Client: The target is a DUF488 domain-containing protein from Bacteroidota, and the binder is a 64-residue minibinder. Here are the two starting sequences.
Target: MTEFKTKIKLKRVYDISDRENRFKVLVDRLWPRGLTKEKLKIDLWEKKLAPSNELRKWYHDNLEKWDDFREKYIMELKLNQASLREFIGKIDKEEEVLFLYGSKNEKANHAVILKEFLELNFKV
Starting binder: MTIREIFEEFIDLIEQAIDYIEMYENGDADFNEEDVEDFIDYIMFRFDSLVEKLRKKLEEEENQ

Backbone model:
Amino acid sequence: MTEFKTKIKLKRVYDISDRENRFKVLVDRLWPRGLTKEKLKIDLWEKKLAPSNELRKWYHDNLEKWDDFREKYIMELKLNQASLREFIGKIDKEEEVLFLYGSKNEKANHAVILKEFLELNFKV
Amino acid sequence: MTIREIFEEFIDLIEQAIDYIEMYENGDADFNEEDVEDFIDYIMFRFDSLVEKLRKKLEEEENQ
Repeated sequence: MTEFKTKIKLKRVYDISDRENRFKVLVDRLWPRGLTKEKLKIDLWEKKLAPSNELRKWYHDNLEKWDDFREKYIMELKLNQASLREFIGKIDKEEEVLFLYGSKNEKANHAVILKEFLELNFKV
Repeated sequence: MTIREIFEEFIDLIEQAIDYIEMYENGDADFNEEDVEDFIDYIMFRFDSLVEKLRKKLEEEENQ
């Protein structure tokens, strides 16, 4: 298969400057509170790869179980190969893309998992 | 979690819902009908969770 070479960076959606010119992908299921499309100017909203509503609700009541959330979300991604390939087809022509997420936890959020998953499974 | 903190979360949840619906009505985001339904489902889940926390907290105070 074709080698996926796109560089993936992460940034909290509320930290974007007006001068940001990178290809921007929102990877949250819900649109960020208080940001209009004219202000945010994302290039792609990839909802299909965000954690399911069921997993989000489970994690809301199980915040101490990050490792279990990570494992459950990775399983959701493994089962969603069609959406993964479609998404890669949308971004593989870009040299670099910026994944946007809403969570205040920069180190433990689903965007970190998604980035790692793509790097491990599609850049081989 | 204190009773005051629970009610502060109720207020924020209501404000979040108002903000989201206003954005939908104004066309301020790339929402479709499915996105609104997902949001409503999430808000109702959060609301139910807060109601349960409040009921549990009041029950604890009655047993003292």
What does the site on the target look like?

Consultant: It combines two tryptophans with a lot of positive charge. A loop runs from R29 to T36 and carries W31 and R33; K37, W45 and K47 lie nearby, and a helix contributes N53, R56, K57, H60 and D61. The starting binder answers with two helices and the loop between them. Its D12 and D19 form salt bridges with target R33, its F31 sits against target W31 and W45, and its D35 and D41 pair with target K47 and K57. Structures and binding effects here are all computed inferences; nothing has been measured.

Client: Take the binder's loop first. What does D28L do?

Consultant: D28 touches target T36, pairs with target K37 backbone to backbone, and has the like charge of target E38 close by. The change is predicted to be harmless, no more, so the running best stays as it is. L28 keeps both the T36 contact and the backbone pairing. Probably the backbone does most of the work here, leaving the side chain little say.

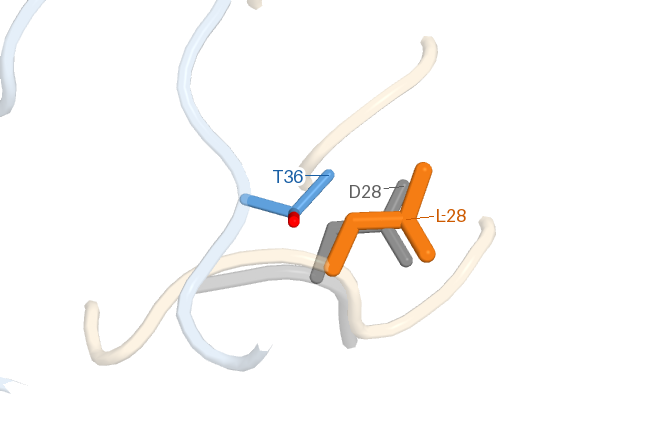
Close-up of D28L, with the old side chain in gray, the new one in orange and target T36 in blue. Throughout, dashed lines are the polar contacts of just the one model drawn; the text follows the consensus of the predictions, so the two can differ.

Client: The next variant has two changes, Y20D in the first helix and F31I in the loop.

Consultant: Y20 only grazes target L30 and W31, while F31 lies against both W31 and W45. Predicted binding is weaker, and the running best is kept. D20 now just brushes target R33, and I31 holds W31 but loses W45. A smaller side chain without an aromatic ring plausibly covers the tryptophans less well, though the two changes can't be separated.

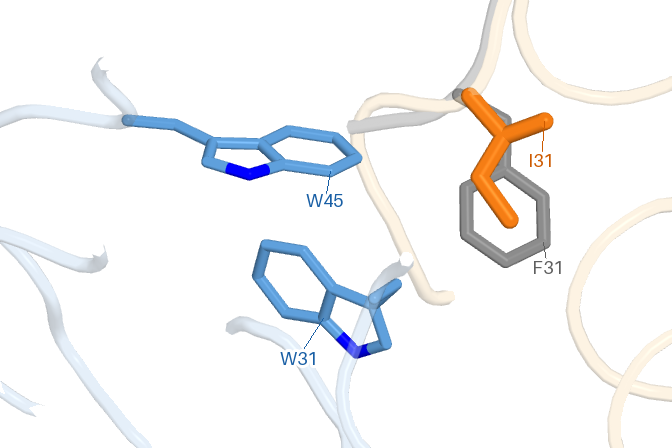
Close-up of F31I beside target W31 and W45.

Client: Still in the loop, what about D30P?

Consultant: D30 makes only slight contact with target K37 and W45. With proline there, predicted binding is stronger, and this variant becomes the running best. P30 rests against W31, K37 and W45. A likely reason is that a nonpolar side chain suits the tryptophans better than a charged one.

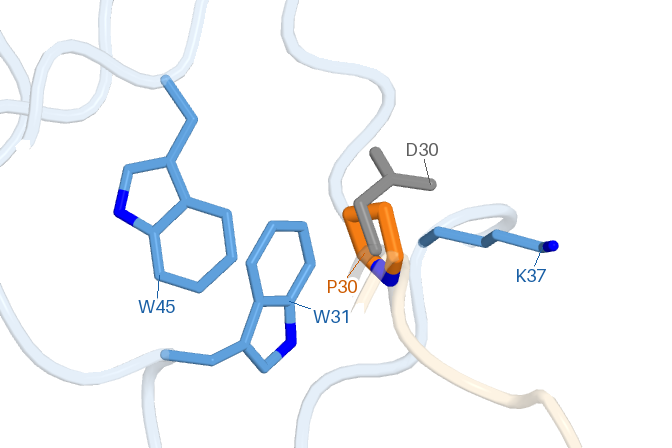
Close-up of D30P with target W31, K37 and W45.

Client: Now the second helix, with Y42R and F45M together.

Consultant: Y42 covers target L30, and F45 sits against target K57 and H60. This pair is predicted to be very harmful, so the variant is dropped. R42 still reaches L30 but now lies near target R56, and M45 keeps K57 but not H60. Elsewhere, D41 loses its salt bridge with K57, and R46 its hydrogen bond to H60. Like charges at R42 and R56 may be part of the cost, but neither change is tested alone.

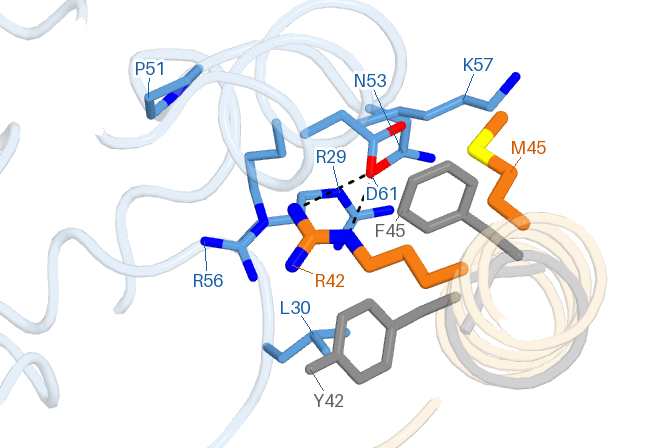
Close-up of Y42R and F45M with target R29, L30, P51, N53, R56, K57 and D61.

Client: D35 is at the start of that helix. What if it becomes leucine, D35L?

Consultant: D35 sits against target W45 and forms a salt bridge with target K47. Predicted binding is weaker without it, and the running best stands. L35 still touches both residues, and the binder's D38 picks up a salt bridge with K47, but F31 loses its contacts with W31 and W45. Losing the negative charge beside K47 probably hurts, and D38 doesn't seem to make up for it.

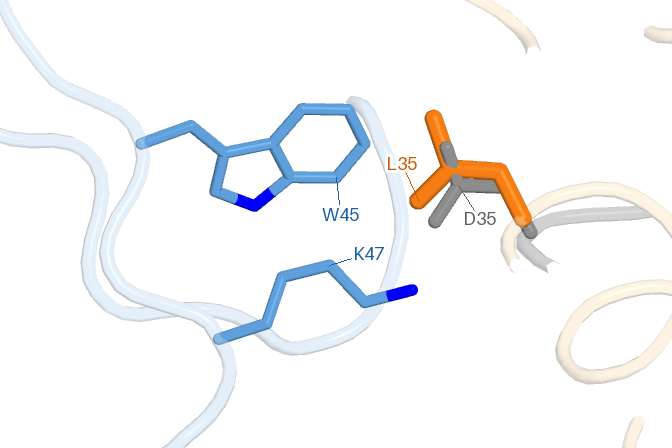
Close-up of D35L with target W45 and K47.

Client: Back to position 30, with P30R.

Consultant: P30 lies against target W31, K37 and W45. The change is predicted to be very harmful, and proline stays. The model doesn't settle on a trustworthy placement for this variant, so there are no new contacts to read. A positive charge may simply be unwelcome near K37.

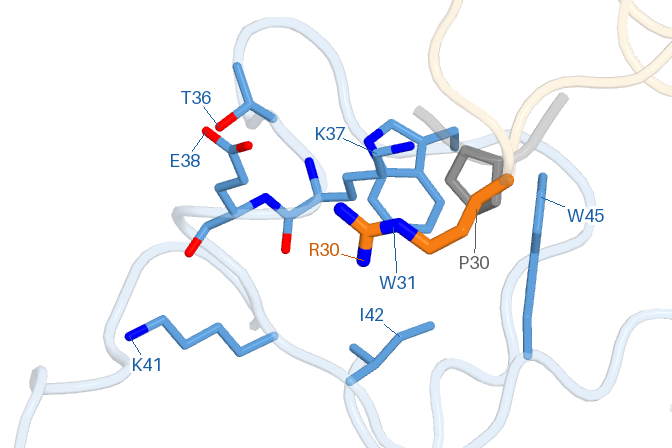
Close-up of P30R, laid onto the earlier design's pose, with target W31, T36, K37, E38, K41, I42 and W45.

Client: And in the first helix, D12H?

Consultant: D12 forms a salt bridge with target R33. Predicted binding is weaker with histidine, so the running best is unchanged. H12 scarcely meets R33. Y42 gains contact with target R56, while R46 loses its hydrogen bond to H60. The likeliest cost is the lost negative charge opposite R33.

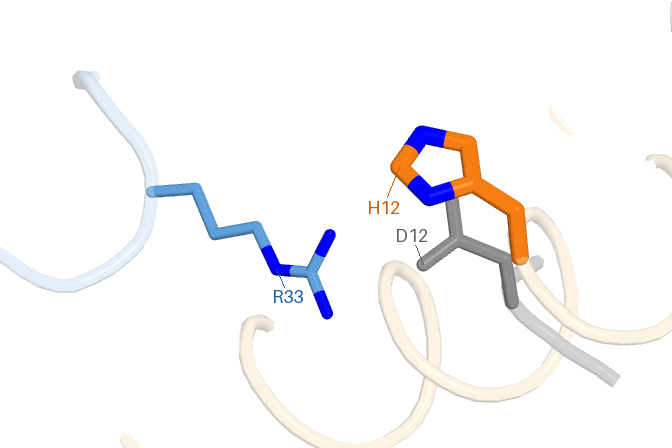
Close-up of D12H with target R33.

Client: Next, D19E in the first helix together with D38F in the second.

Consultant: D19 forms a salt bridge with target R33, and D38 a hydrogen bond with target N53. Together the changes are predicted to be helpful, and this variant is the new running best. E19 keeps the salt bridge. F38 covers target R29, L30 and N53, and the binder's D41 now bonds to N53, though R46 again loses H60. The larger nonpolar surface of F38 may help, but the pair arrives together, so neither change earns the credit alone.

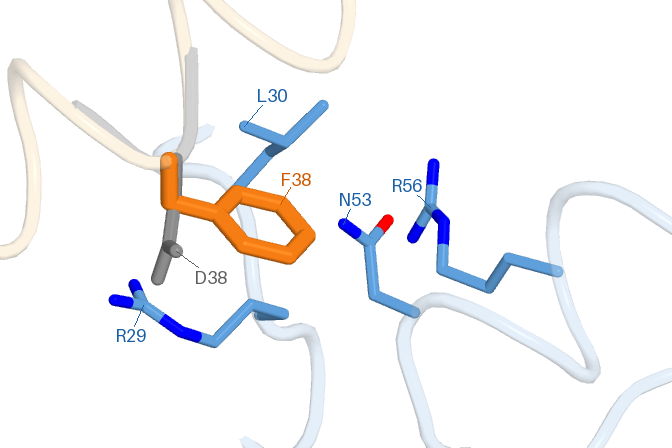
Close-up of D38F with target R29, L30, N53 and R56.

Client: Position 28 again, this time with the charge kept and the side chain longer: D28E.

Consultant: D28 still touches T36 and pairs with the backbone of K37. Predicted binding is about the same, and the running best remains. E28 makes the same two contacts, which again suggests that the backbone matters more than the side chain.

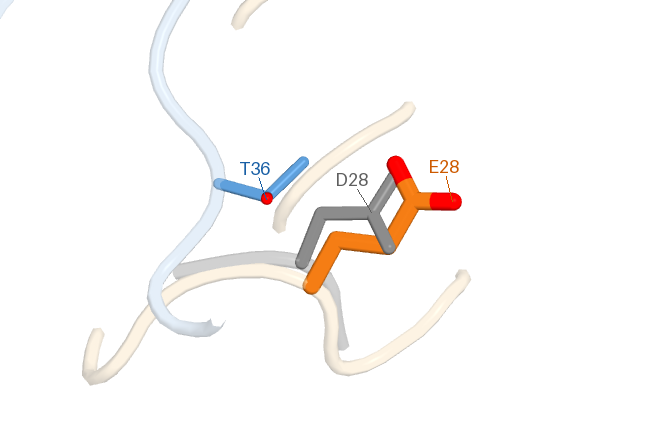
Close-up of D28E with target T36.

Client: Would something much bulkier there, D28W, behave differently?

Consultant: The starting contacts are the same, to T36 and the K37 backbone. This change, too, is predicted to be harmless, and it isn't carried forward. W28 keeps both contacts and adds none. Size, like charge, seems to count for little here.

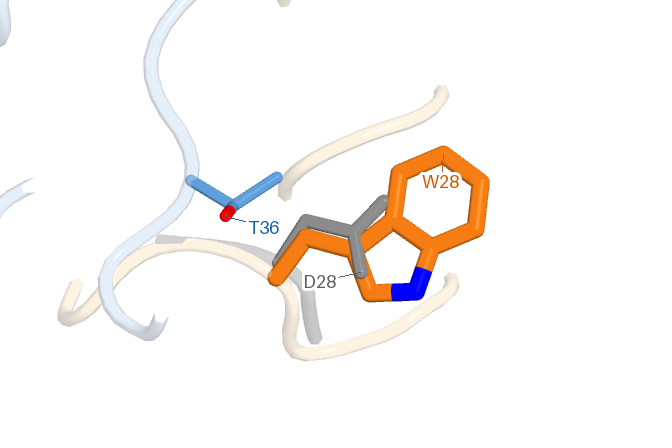
Close-up of D28W with target T36.

Client: Then a pair, Q16G in the first helix and F38M in the second.

Consultant: Q16 lies along target R33, and F38 covers R29, L30 and N53. Predicted binding is weaker, so both original residues stay. G16 hardly reaches R33, and M38 loses L30, as does Y42. There are gains as well: E19 bonds to the backbone of target G34, Y42 meets K57, and R46 regains H60. Lost side-chain coverage is a fair guess, but the pair can't be split.

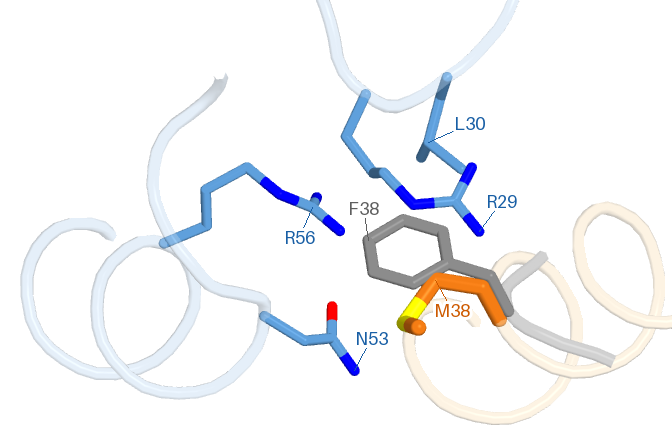
Close-up of F38M with target R29, L30, N53 and R56.

Client: What about F38R on its own?

Consultant: F38 has the same contacts as before, with R29, L30 and N53. The change is predicted to be very harmful, and the running best holds. The binder is modelled in a different place, where R38 pairs with target E71 and touches I74 and M75, with K78's like charge nearby. A positive side chain probably fits poorly beside R29 and R56.

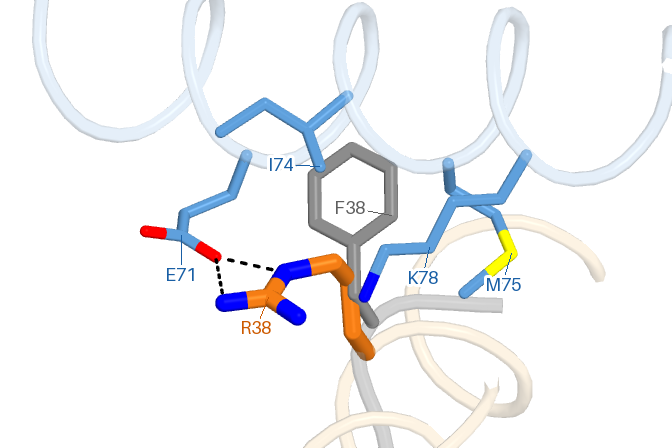
Close-up of F38R, the old binder laid onto the new pose, with target E71, I74, M75 and K78.

Client: In the loop, G27E?

Consultant: G27 offers a hydrogen bond from its backbone to target K37. Predicted binding is unchanged, and so is the running best. E27 keeps that backbone bond, and D35 gains contact with K47. The new side chain seems to add nothing that counts.

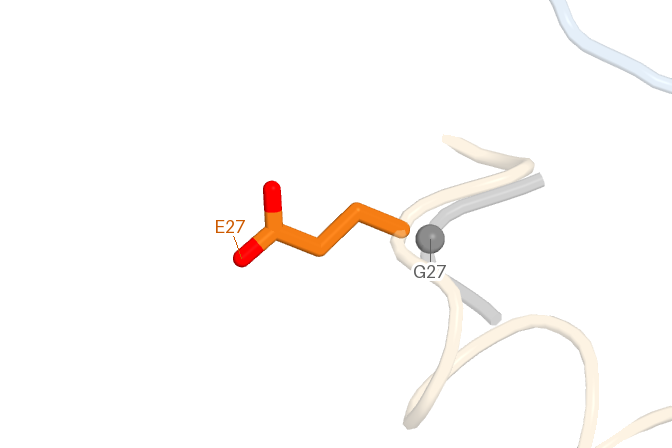
Close-up of G27E, where no target residue is close enough to be drawn.

Client: Further along the second helix, S49H?

Consultant: S49 just brushes target H60 and D61. The change is predicted to be harmless and is not adopted. H49 sits against both residues and forms a hydrogen bond with D61, yet there is no predicted gain, and the contacts don't explain why.

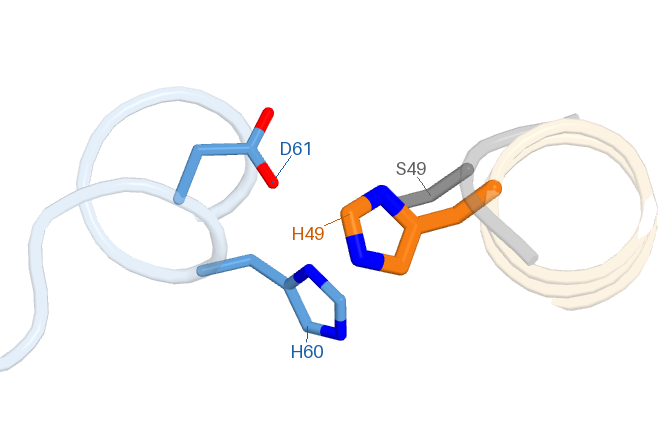
Close-up of S49H with target H60 and D61.

Client: And M23F in the first helix?

Consultant: M23 lightly touches target W31, L35 and T36. Predicted binding is stronger with phenylalanine, and this is the new running best. F23 lies firmly against W31, G34, L35 and T36. E19 trades its salt bridge with R33 for a hydrogen bond to the backbone of G34, D35 touches K47, and F39 loses L30. The broader aromatic side chain probably covers this nonpolar patch better.

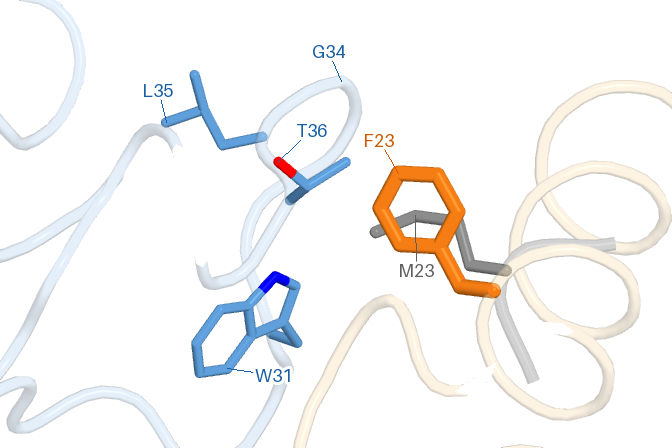
Close-up of M23F with target W31, G34, L35 and T36.

Client: One more pair: D12W in the first helix and F39Y in the second.

Consultant: D12 holds its salt bridge with target R33, and F39 only skims target L30. Together the changes are predicted to be very harmful, and neither is kept. W12 finds no lasting contact. Y39 does rest against L30, and Q16 bonds to R33, but F23 loses W31 and F38 loses R56. The missing charge at position 12 is a likely part of it, since D12H is also predicted to weaken binding; F39Y is never tested alone.

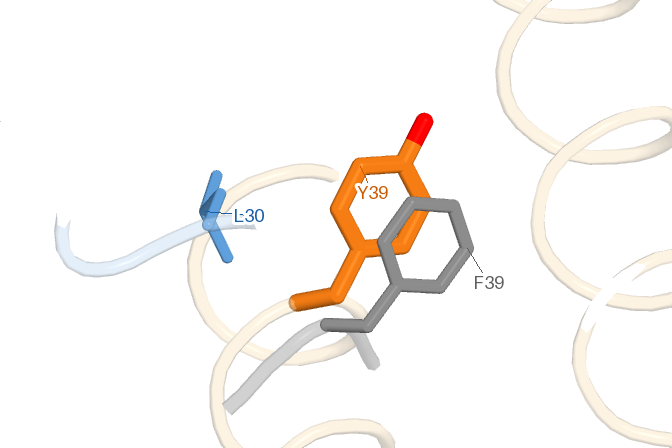
Close-up of F39Y with target L30.

Client: So which design is the overall best?

Consultant: The one carrying D30P, D19E, D38F and M23F, with predicted binding far stronger than the starting design's.
Final binder: MTIREIFEEFIDLIEQAIEYIEFYENGDAPFNEEDVEFFIDYIMFRFDSLVEKLRKKLEEEENQ

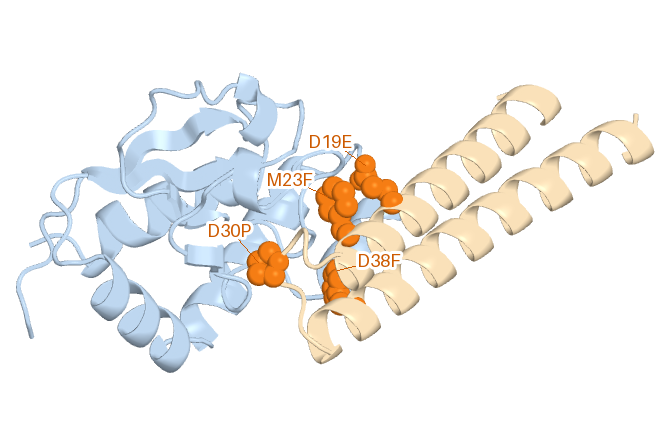
The whole final complex, with the target in pale blue, the binder in pale orange and the side chains that differ from the start as orange spheres.

Client: What does this target want from a binder, then?

Consultant: The predictions favor nonpolar side chains over the tryptophans and L30, and negative ones facing the arginines and lysines. Around W31 and W45, they favor proline at 30 and phenylalanine at 23, and probably phenylalanine at 31, though F31I is tested only alongside Y20D. At 38, phenylalanine near R29 and L30 looks good, with some doubt because D38F arrives with D19E; arginine there is clearly disfavored. Acids suit position 12, opposite R33, and position 35, beside K47. Y42 and F45 look worth keeping, although they are only changed together.

Positions 27 and 28 tolerate very different side chains, apparently because their backbones do the pairing with K37. What to avoid is positive charge at 30 or 38, and giving up the acids at 12 or 35. Nor should a new contact be taken as a gain in itself: S49H adds a hydrogen bond, and its predicted binding doesn't move.